# Fitting a nanobody to a mixed surface on a thioesterase

The target, a thioesterase from Bacteroidales, poses a problem of mixed chemistry: its binding site places nonpolar groups beside charged ones. A binder gains by shielding the former from water, but pays for burying the latter without a partner. All structures and binding effects here come from computation, not experiment.

Target sequence: MKKIKNPWLHEPGYNCICCGPENPVGLHLEFWEDGEDVLTKWTPTQNYQGWIDTLHGGIQSMLLDEVAGWVVTRKLQTTGVTSSMEVKYLKPVSTRDKELVIRARLTRQMRNVAFIEGEIYNSNGEVCTKATLVYFCASKQKAEEMGFRGCELEEGAK

Starting nanobody: QVQLQESGGGLVQSGGSLRLSCAASRNDLSSYIDGWYRQAPGNQRELVASITSNGKIKYVDSVKGRFTISRDIAENTVYLQMNSLNPEDTAVYYCKGRGFDGLFNVFYWGKGTQVTVSS

The two are predicted to dock like this:
Amino acid sequence: MKKIKNPWLHEPGYNCICCGPENPVGLHLEFWEDGEDVLTKWTPTQNYQGWIDTLHGGIQSMLLDEVAGWVVTRKLQTTGVTSSMEVKYLKPVSTRDKELVIRARLTRQMRNVAFIEGEIYNSNGEVCTKATLVYFCASKQKAEEMGFRGCELEEGAK
Amino acid sequence: QVQLQESGGGLVQSGGSLRLSCAASRNDLSSYIDGWYRQAPGNQRELVASITSNGKIKYVDSVKGRFTISRDIAENTVYLQMNSLNPEDTAVYYCKGRGFDGLFNVFYWGKGTQVTVSS
């Protein structure tokens, strides 16, 4: 699996809560391509609980939304906005977990609409949360007007 | 559609000063202006100075210590104070902003203002 370069690192005003490396309250996520999947890994802290020791369901949704957006960026070479997301919470996610794995993949594309599915795995490899997402993708011209210049893999990165 | 207008350019002797202003049109008051760029003839447009929504400032090395970017939030106006100008600063100066065009946040350029520094 190969690390995905973040195409936004030097864009003025970029400060994403999920992937912005200098966001002081951000998750500082990095992303990898593994075949058809895009994935990230994250170790939660107690700062993200909803109920005691339980990862807030909204944070879980945010993780899934972010990885799905990176599927659009990496696989479709554009950017997009979330149109809709359905999340199913199957098992609680502990804020004491050592490492979560969040995976997503493109399931279908219809012109400017991308359909994506994703999962959150706990450190035991169990699926805790699933999502299906619909993204409205920018045209190549519109993406350029947003500052997008392509999304590449890092050579030799893990 | 966001429209940006630069002003304050002109002809100045080497060592002189100019202050550029960039304002959004009245219809584009929600626009966000994030920096100044310049383009000399035969060259690509280059970043001069940027200022983010939370106030983080960056300068290209060639202007550090001589140029100052600032923002007046109430007027939705961004300034570039240019001191100790030299002929290498001669260019058209463009401001850049961002705003929504439908669902997407896109950047917009101003029309440009000429700065000419004579030796």
């Amino acid at each position: 699996m190969k690390k995905i370069k973040n195409p936004w690192l030097h864009e003025p005003g970029y400060n994403c809560i999920c992937c912005g490396p200098e966001n002081p309250v951000g998750l500082h996520l990095e992303f990898w391509e593994d075949g058809e999947d895009v994935l990230t890994k994250w170790t939660p802290t107690q700062n993200y609980q909803g109920w005691i020791d339980t990862l807030h369901g909204g944070i879980q949704s945010m993780l899934l939304d972010e990885v799905a957006g990176w599927v659009v960026t990496r696989k479709l070479q554009t950017t997009g906005v979330t149109s809709s997301m359905e999340v199913k919470y199957l098992k609680p996610v502990s804020t004491r977990d050592k490492e979560l794995v969040i995976r997503a993949r493109l399931t279908r594309q219809m012109r400017n609409v991308a359909f994506i599915e994703g999962e959150i795995y706990n450190s035991n490899g169990e699926v805790c949360t699933k999502a299906t997402l619909v993204y409205f993708c920018a045209s190549k011209q519109k993406a350029e007007e947003m500052g997008f210049r392509g999304c590449e893999l890092e050579e030799g990165a893990k | 559609q966001v429209q940006l207008q630069e002003s304050g350019g002109g002809l100045v002797q080497s060592g002189g000063s100019l202050r550029l202003s960039c304002a959004a049109s009245r219809n584009d008051l929600s626009s966000y202006i994030d920096g100044w760029y310049r383009q000399a003839p035969g060259n690509q447009r280059e970043l001069v100075a940027s200022i983010t929504s939370n106030g983080k400032i960056k300068y290209v090395d060639s202007v550090k210590g001589r140029f100052t970017i600032s923002r007046d939030i109430a007027e939705n106006t961004v300034y570039l104070q240019m001191n100790s100008l030299n002929p290498e600063d001669t260019a058209v100066y463009y401001c850049k902003g961002r705003g929504f065009d439908g669902l997407f946040n896109v950047f917009y350029w101003g029309k440009g203002t000429q700065v000419t520094v004579s030796s």

Residues are numbered sequentially along each chain, not by an antibody scheme. Each mutant is compared with the parent sequence, the best design up to that point.

## The CDR2 edge and the CDR3 loop

Under Thr52→Leu/Gly102→Glu, predicted binding to the target is essentially unaffected. In CDR2, Thr52 rests on the target's Gly13, and the larger leucine also reaches Pro12. Position 102 in CDR3 has no lasting contact as either residue, while the binder's Phe107 stops packing against the target's Glu145. The pair is not kept.

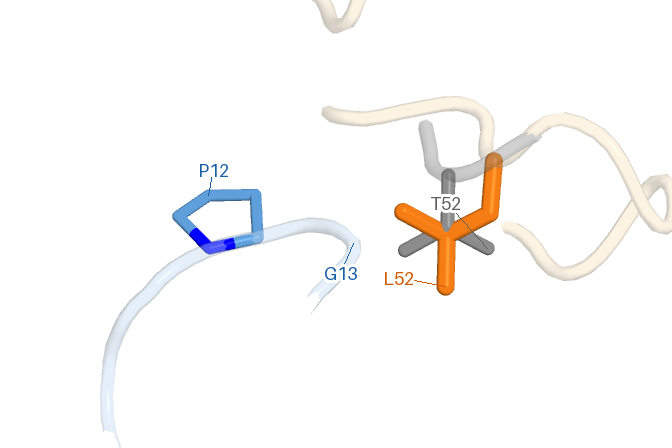
Thr52→Leu beside target Pro12 and Gly13, with the old side chain gray, the new one orange and target residues blue. Dashes in these pictures mark polar contacts in a single prediction; only those that persist from model to model count as bonds in the text.

Leu103→Gly pushes predicted binding sharply downward. This CDR3 leucine lies against Val81 and Phe136, a nonpolar patch on the target's strands. The mutant cannot be placed reliably on the target, perhaps because glycine both removes that packing and loosens the loop. Leucine stays.

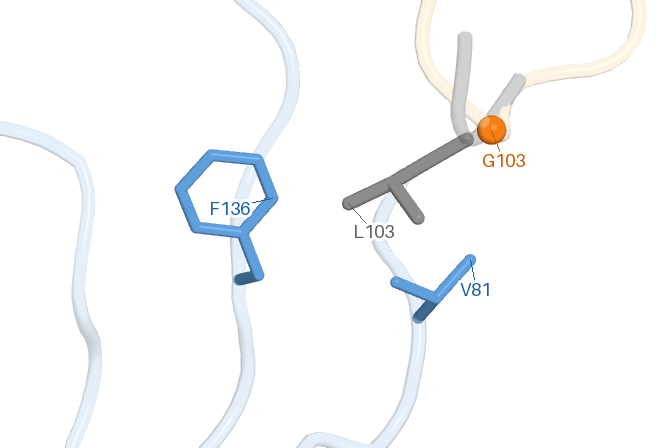
Leu103→Gly with target Val81 and Phe136.

When introduced into CDR3, Arg98→Val/Asp101→Gln has no clear effect on modelled binding. Valine gives up arginine's salt bridge to the target's Glu11 and hydrogen bond to the Met146 backbone. Glutamine trades aspartate's salt bridge with target Lys142 for a hydrogen bond and removes a like charge near Glu145. The binder's Phe107 also gains contact with Glu11. Losses and gains may cancel, and the parent sequence stands.

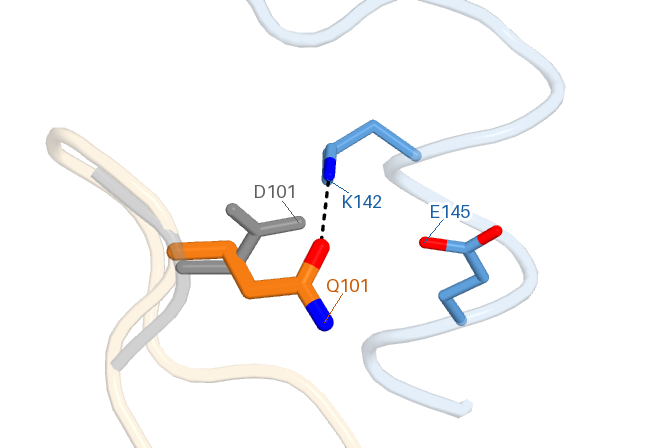
Asp101→Gln near target Lys142 and Glu145.

Relative to the parent sequence, Phe107→Asp barely alters the predicted association. The CDR3 ring covers the target's Glu145, Met146 and Gly147, whereas aspartate packs only on Glu145 and brings negative charge near Glu11. That looks costly, but a backbone-to-backbone hydrogen bond with Glu145 survives and may help hold the loop. Phenylalanine is retained.

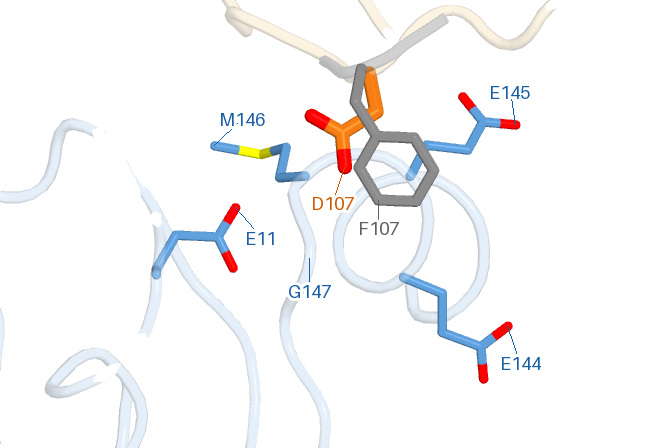
Phe107→Asp among target Glu11, Glu145, Met146 and Gly147.

## Between the target's strands and helix

For Leu103→Ile/Asn105→Leu, the model expects binding to rise. Isoleucine meets the same target Val81 and Phe136, and position 105 only grazes Met146 before and after. The binder's Phe107 shifts its packing from Glu145 to Glu11, and Arg98 loses its hydrogen bond to Met146. These contacts offer no clear explanation, and neither mutation can be credited alone. Both enter the parent sequence.

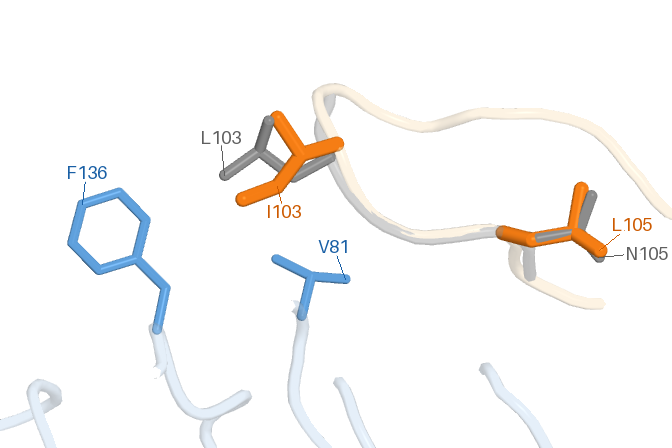
Leu103→Ile/Asn105→Leu with target Val81 and Phe136.

Under Phe104→Trp, computed binding is better. In the parent sequence, this CDR3 phenylalanine touches the target's Val81, Ala138, Lys142 and Met146. Tryptophan keeps these and extends to Gly80 and Cys137, although neighbouring Ile103 loses touch with Val81. The broader ring probably fills the space between strands and helix more completely. It is carried forward.

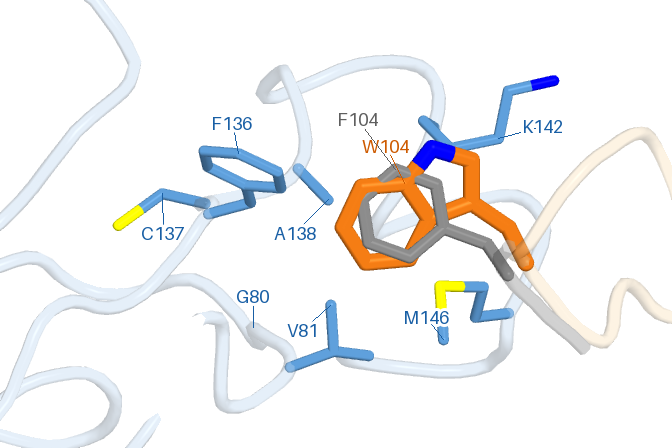
Phe104→Trp among target Gly80, Val81, Phe136, Cys137, Ala138, Lys142 and Met146.

## CDR1 and CDR2

Ser31→Val pushes predicted binding upward. Neither residue at this CDR1 position makes steady contact with the target. Elsewhere, the binder's Thr52 gains packing on target Pro12, while Arg98 loses a salt bridge to Glu11 and a hydrogen bond to the Pro12 backbone. The effect may be indirect, since the contacts do not account for it. Valine joins the parent sequence.

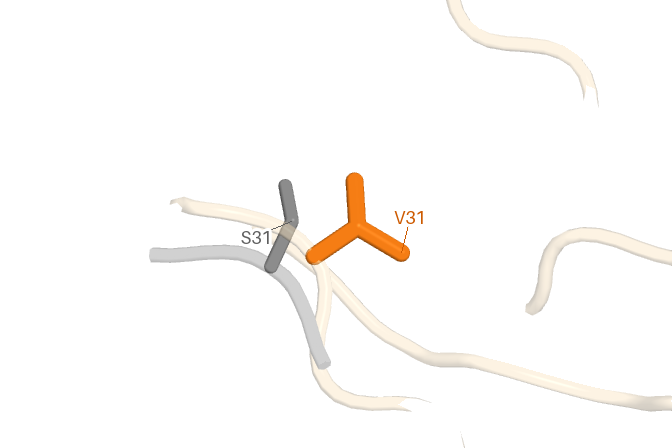
Ser31→Val, with no target residue close enough to be drawn.

When introduced alone, Thr52→Leu has little effect on modelled binding. Threonine now touches both Pro12 and Gly13 of the target, so leucine finds no new partner. The binder's Leu47 gains contact with Pro12, and its Asp34 no longer sits near Glu11, without net benefit. Threonine remains.

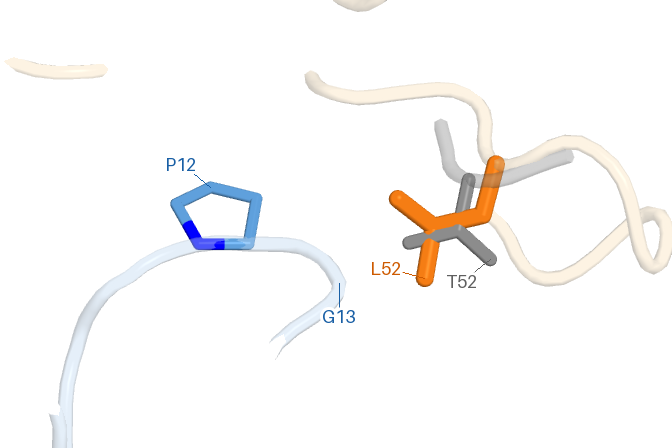
Thr52→Leu against target Pro12 and Gly13.

Relative to the parent sequence, Lys56→Gln leaves the predicted association about the same. This CDR2 lysine initially pairs with the target's Glu22 but by now only brushes it, so there seems little to lose when glutamine makes no lasting contact. The mutation is set aside.

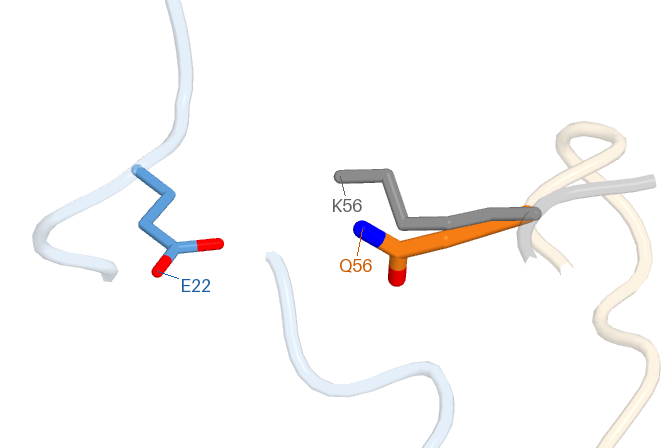
Lys56→Gln near target Glu22.

## CDR3 along the helix

For Asp101→Leu, the model expects binding to fall. The binder's aspartate forms a salt bridge with Lys142 on the target's helix, despite lying near Glu145. Leucine removes that repulsion but hardly reaches the lysine. Since glutamine was tolerated in the earlier double mutant, the likely need is a polar partner for Lys142, not strictly a charge. Aspartate stays.

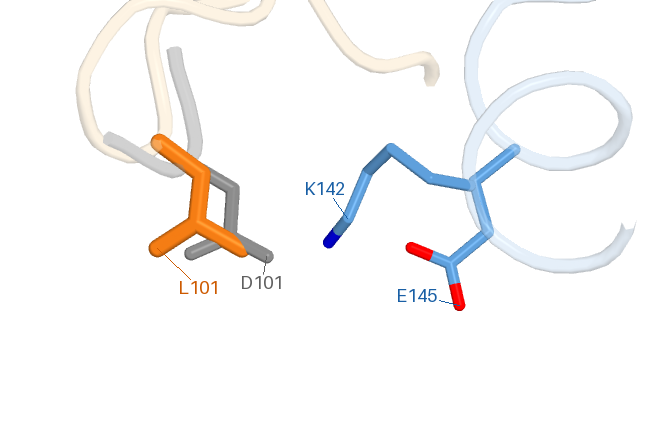
Asp101→Leu beside target Lys142 and Glu145.

Under Asp101→Glu, predicted binding is roughly unchanged. The longer acid preserves both the salt bridge to target Lys142 and the proximity to Glu145, while the binder's Arg98 regains its hydrogen bond to Pro12. Chain length seems to matter less here than polarity. The parent sequence is kept.

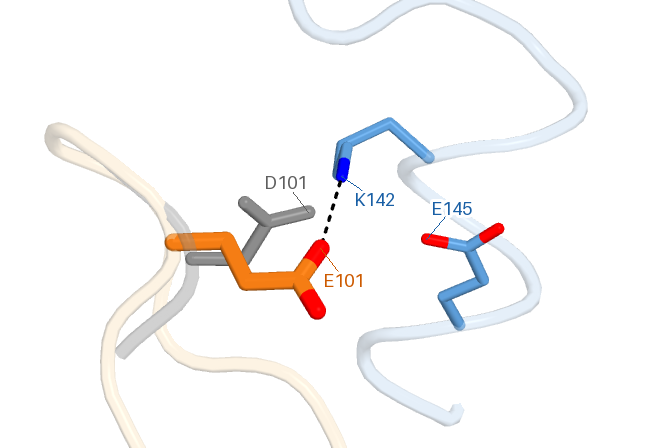
Asp101→Glu beside target Lys142 and Glu145.

Basically, Trp104→Val sends computed binding steeply downward. Tryptophan spans the target's surface from Gly80 and Val81 to Lys142 and Met146, and without it the model finds no dependable binding pose. Valine is also hydrophobic, which suggests that this position needs size and a flat ring as well. Tryptophan is retained.

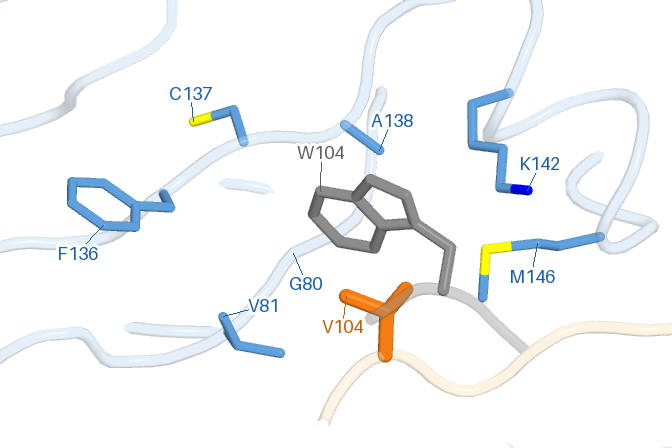
Trp104→Val among target Gly80, Val81, Cys137, Ala138, Lys142 and Met146.

## Around the target's glutamates

When introduced into CDR2, Lys58→Thr has no appreciable effect on predicted binding. Threonine loses lysine's salt bridge to the target's Glu22, while the binder's Leu47 picks up Pro12. Ion pairs compete with water, which may explain why this one is worth little. Lysine remains.

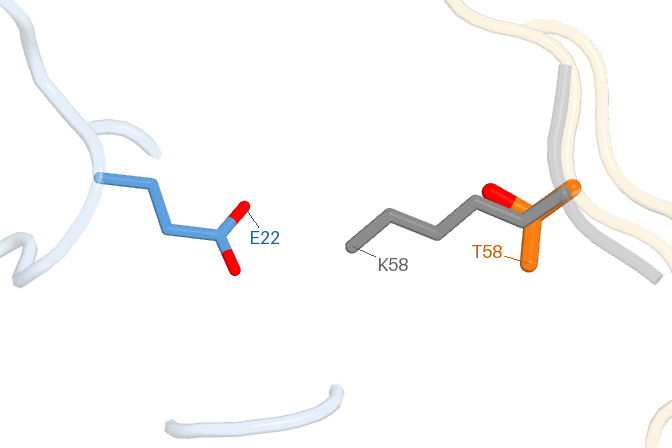
Lys58→Thr near target Glu22.

Relative to the parent sequence, Arg98→Lys strengthens the modelled association. By this stage the CDR3 arginine only skims the target's Pro12. Lysine packs against Glu11, forms a salt bridge with it and donates a hydrogen bond to the Pro12 backbone. Both residues are positive, so the gain probably comes from the slimmer side chain's fit. Lysine is adopted.

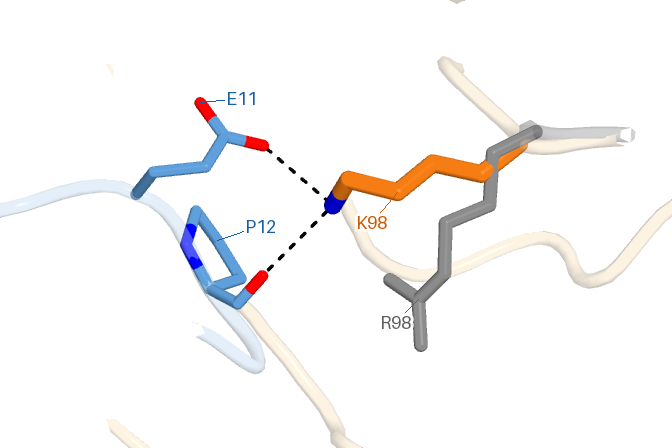
Arg98→Lys with target Glu11 and Pro12.

For Phe107→Gly, the model expects binding to fall. Glycine keeps the backbone hydrogen bond to the target's Glu145 but loses the ring's packing on Glu11, Met146 and Gly147. The binder's Thr52 also leaves Pro12, and Asp34 moves away from Glu11. Aspartate was tolerated in an earlier parent sequence, so glycine's flexibility or complete lack of a side chain may be the problem. Phenylalanine stays.

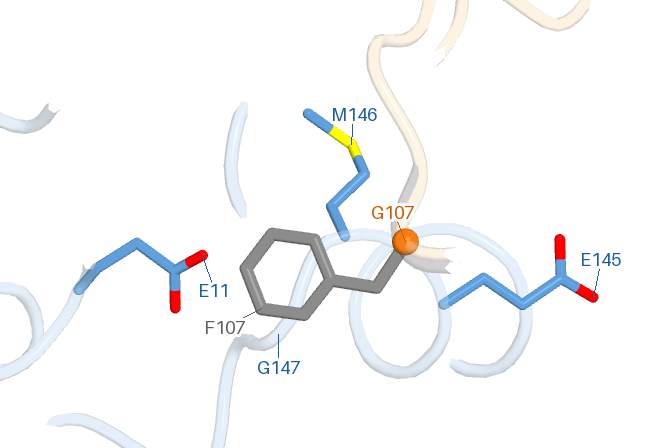
Phe107→Gly among target Glu11, Glu145, Met146 and Gly147.

## What this target wants

The best design carries Ser31→Val/Arg98→Lys/Leu103→Ile/Phe104→Trp/Asn105→Leu. Its interface is modelled with confidence, and it is predicted to bind far better than the starting nanobody.

Final nanobody: QVQLQESGGGLVQSGGSLRLSCAASRNDLSVYIDGWYRQAPGNQRELVASITSNGKIKYVDSVKGRFTISRDIAENTVYLQMNSLNPEDTAVYYCKGKGFDGIWLVFYWGKGTQVTVSS

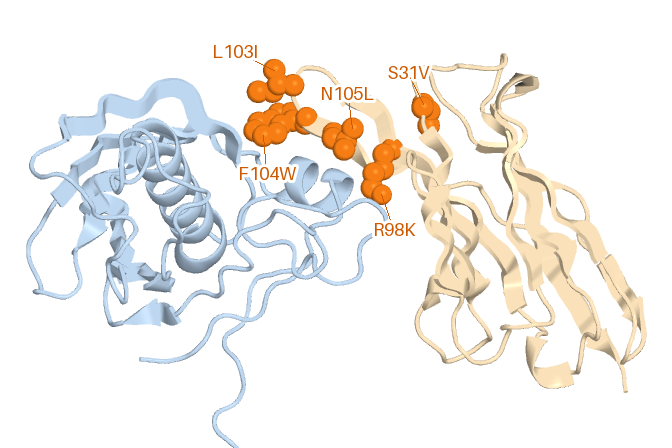
The final complex, with the target pale blue, the binder pale orange and side chains that differ from the start as orange spheres.

The predictions favor an interface carried by CDR3, with a large aromatic residue at 104, preferably tryptophan, between the target's strands and helix. They favor a branched hydrophobic residue at 103, although Ile103 has no steady target contact in the final model and may chiefly support the loop. Binder position 101 suits a polar partner for target Lys142, and 98 does best with lysine facing Glu11 and Pro12. Position 107 appears to need a side chain, though not necessarily a ring, alongside its backbone bond to Glu145.

Val31 is favored for unclear reasons, and Leu105 only as tested with Ile103. CDR2 is more permissive: enlarging residue 52 or removing either Lys56 or Lys58 changes little. The predictions argue against glycine at 103 or 107, leucine at 101 and a small side chain at 104.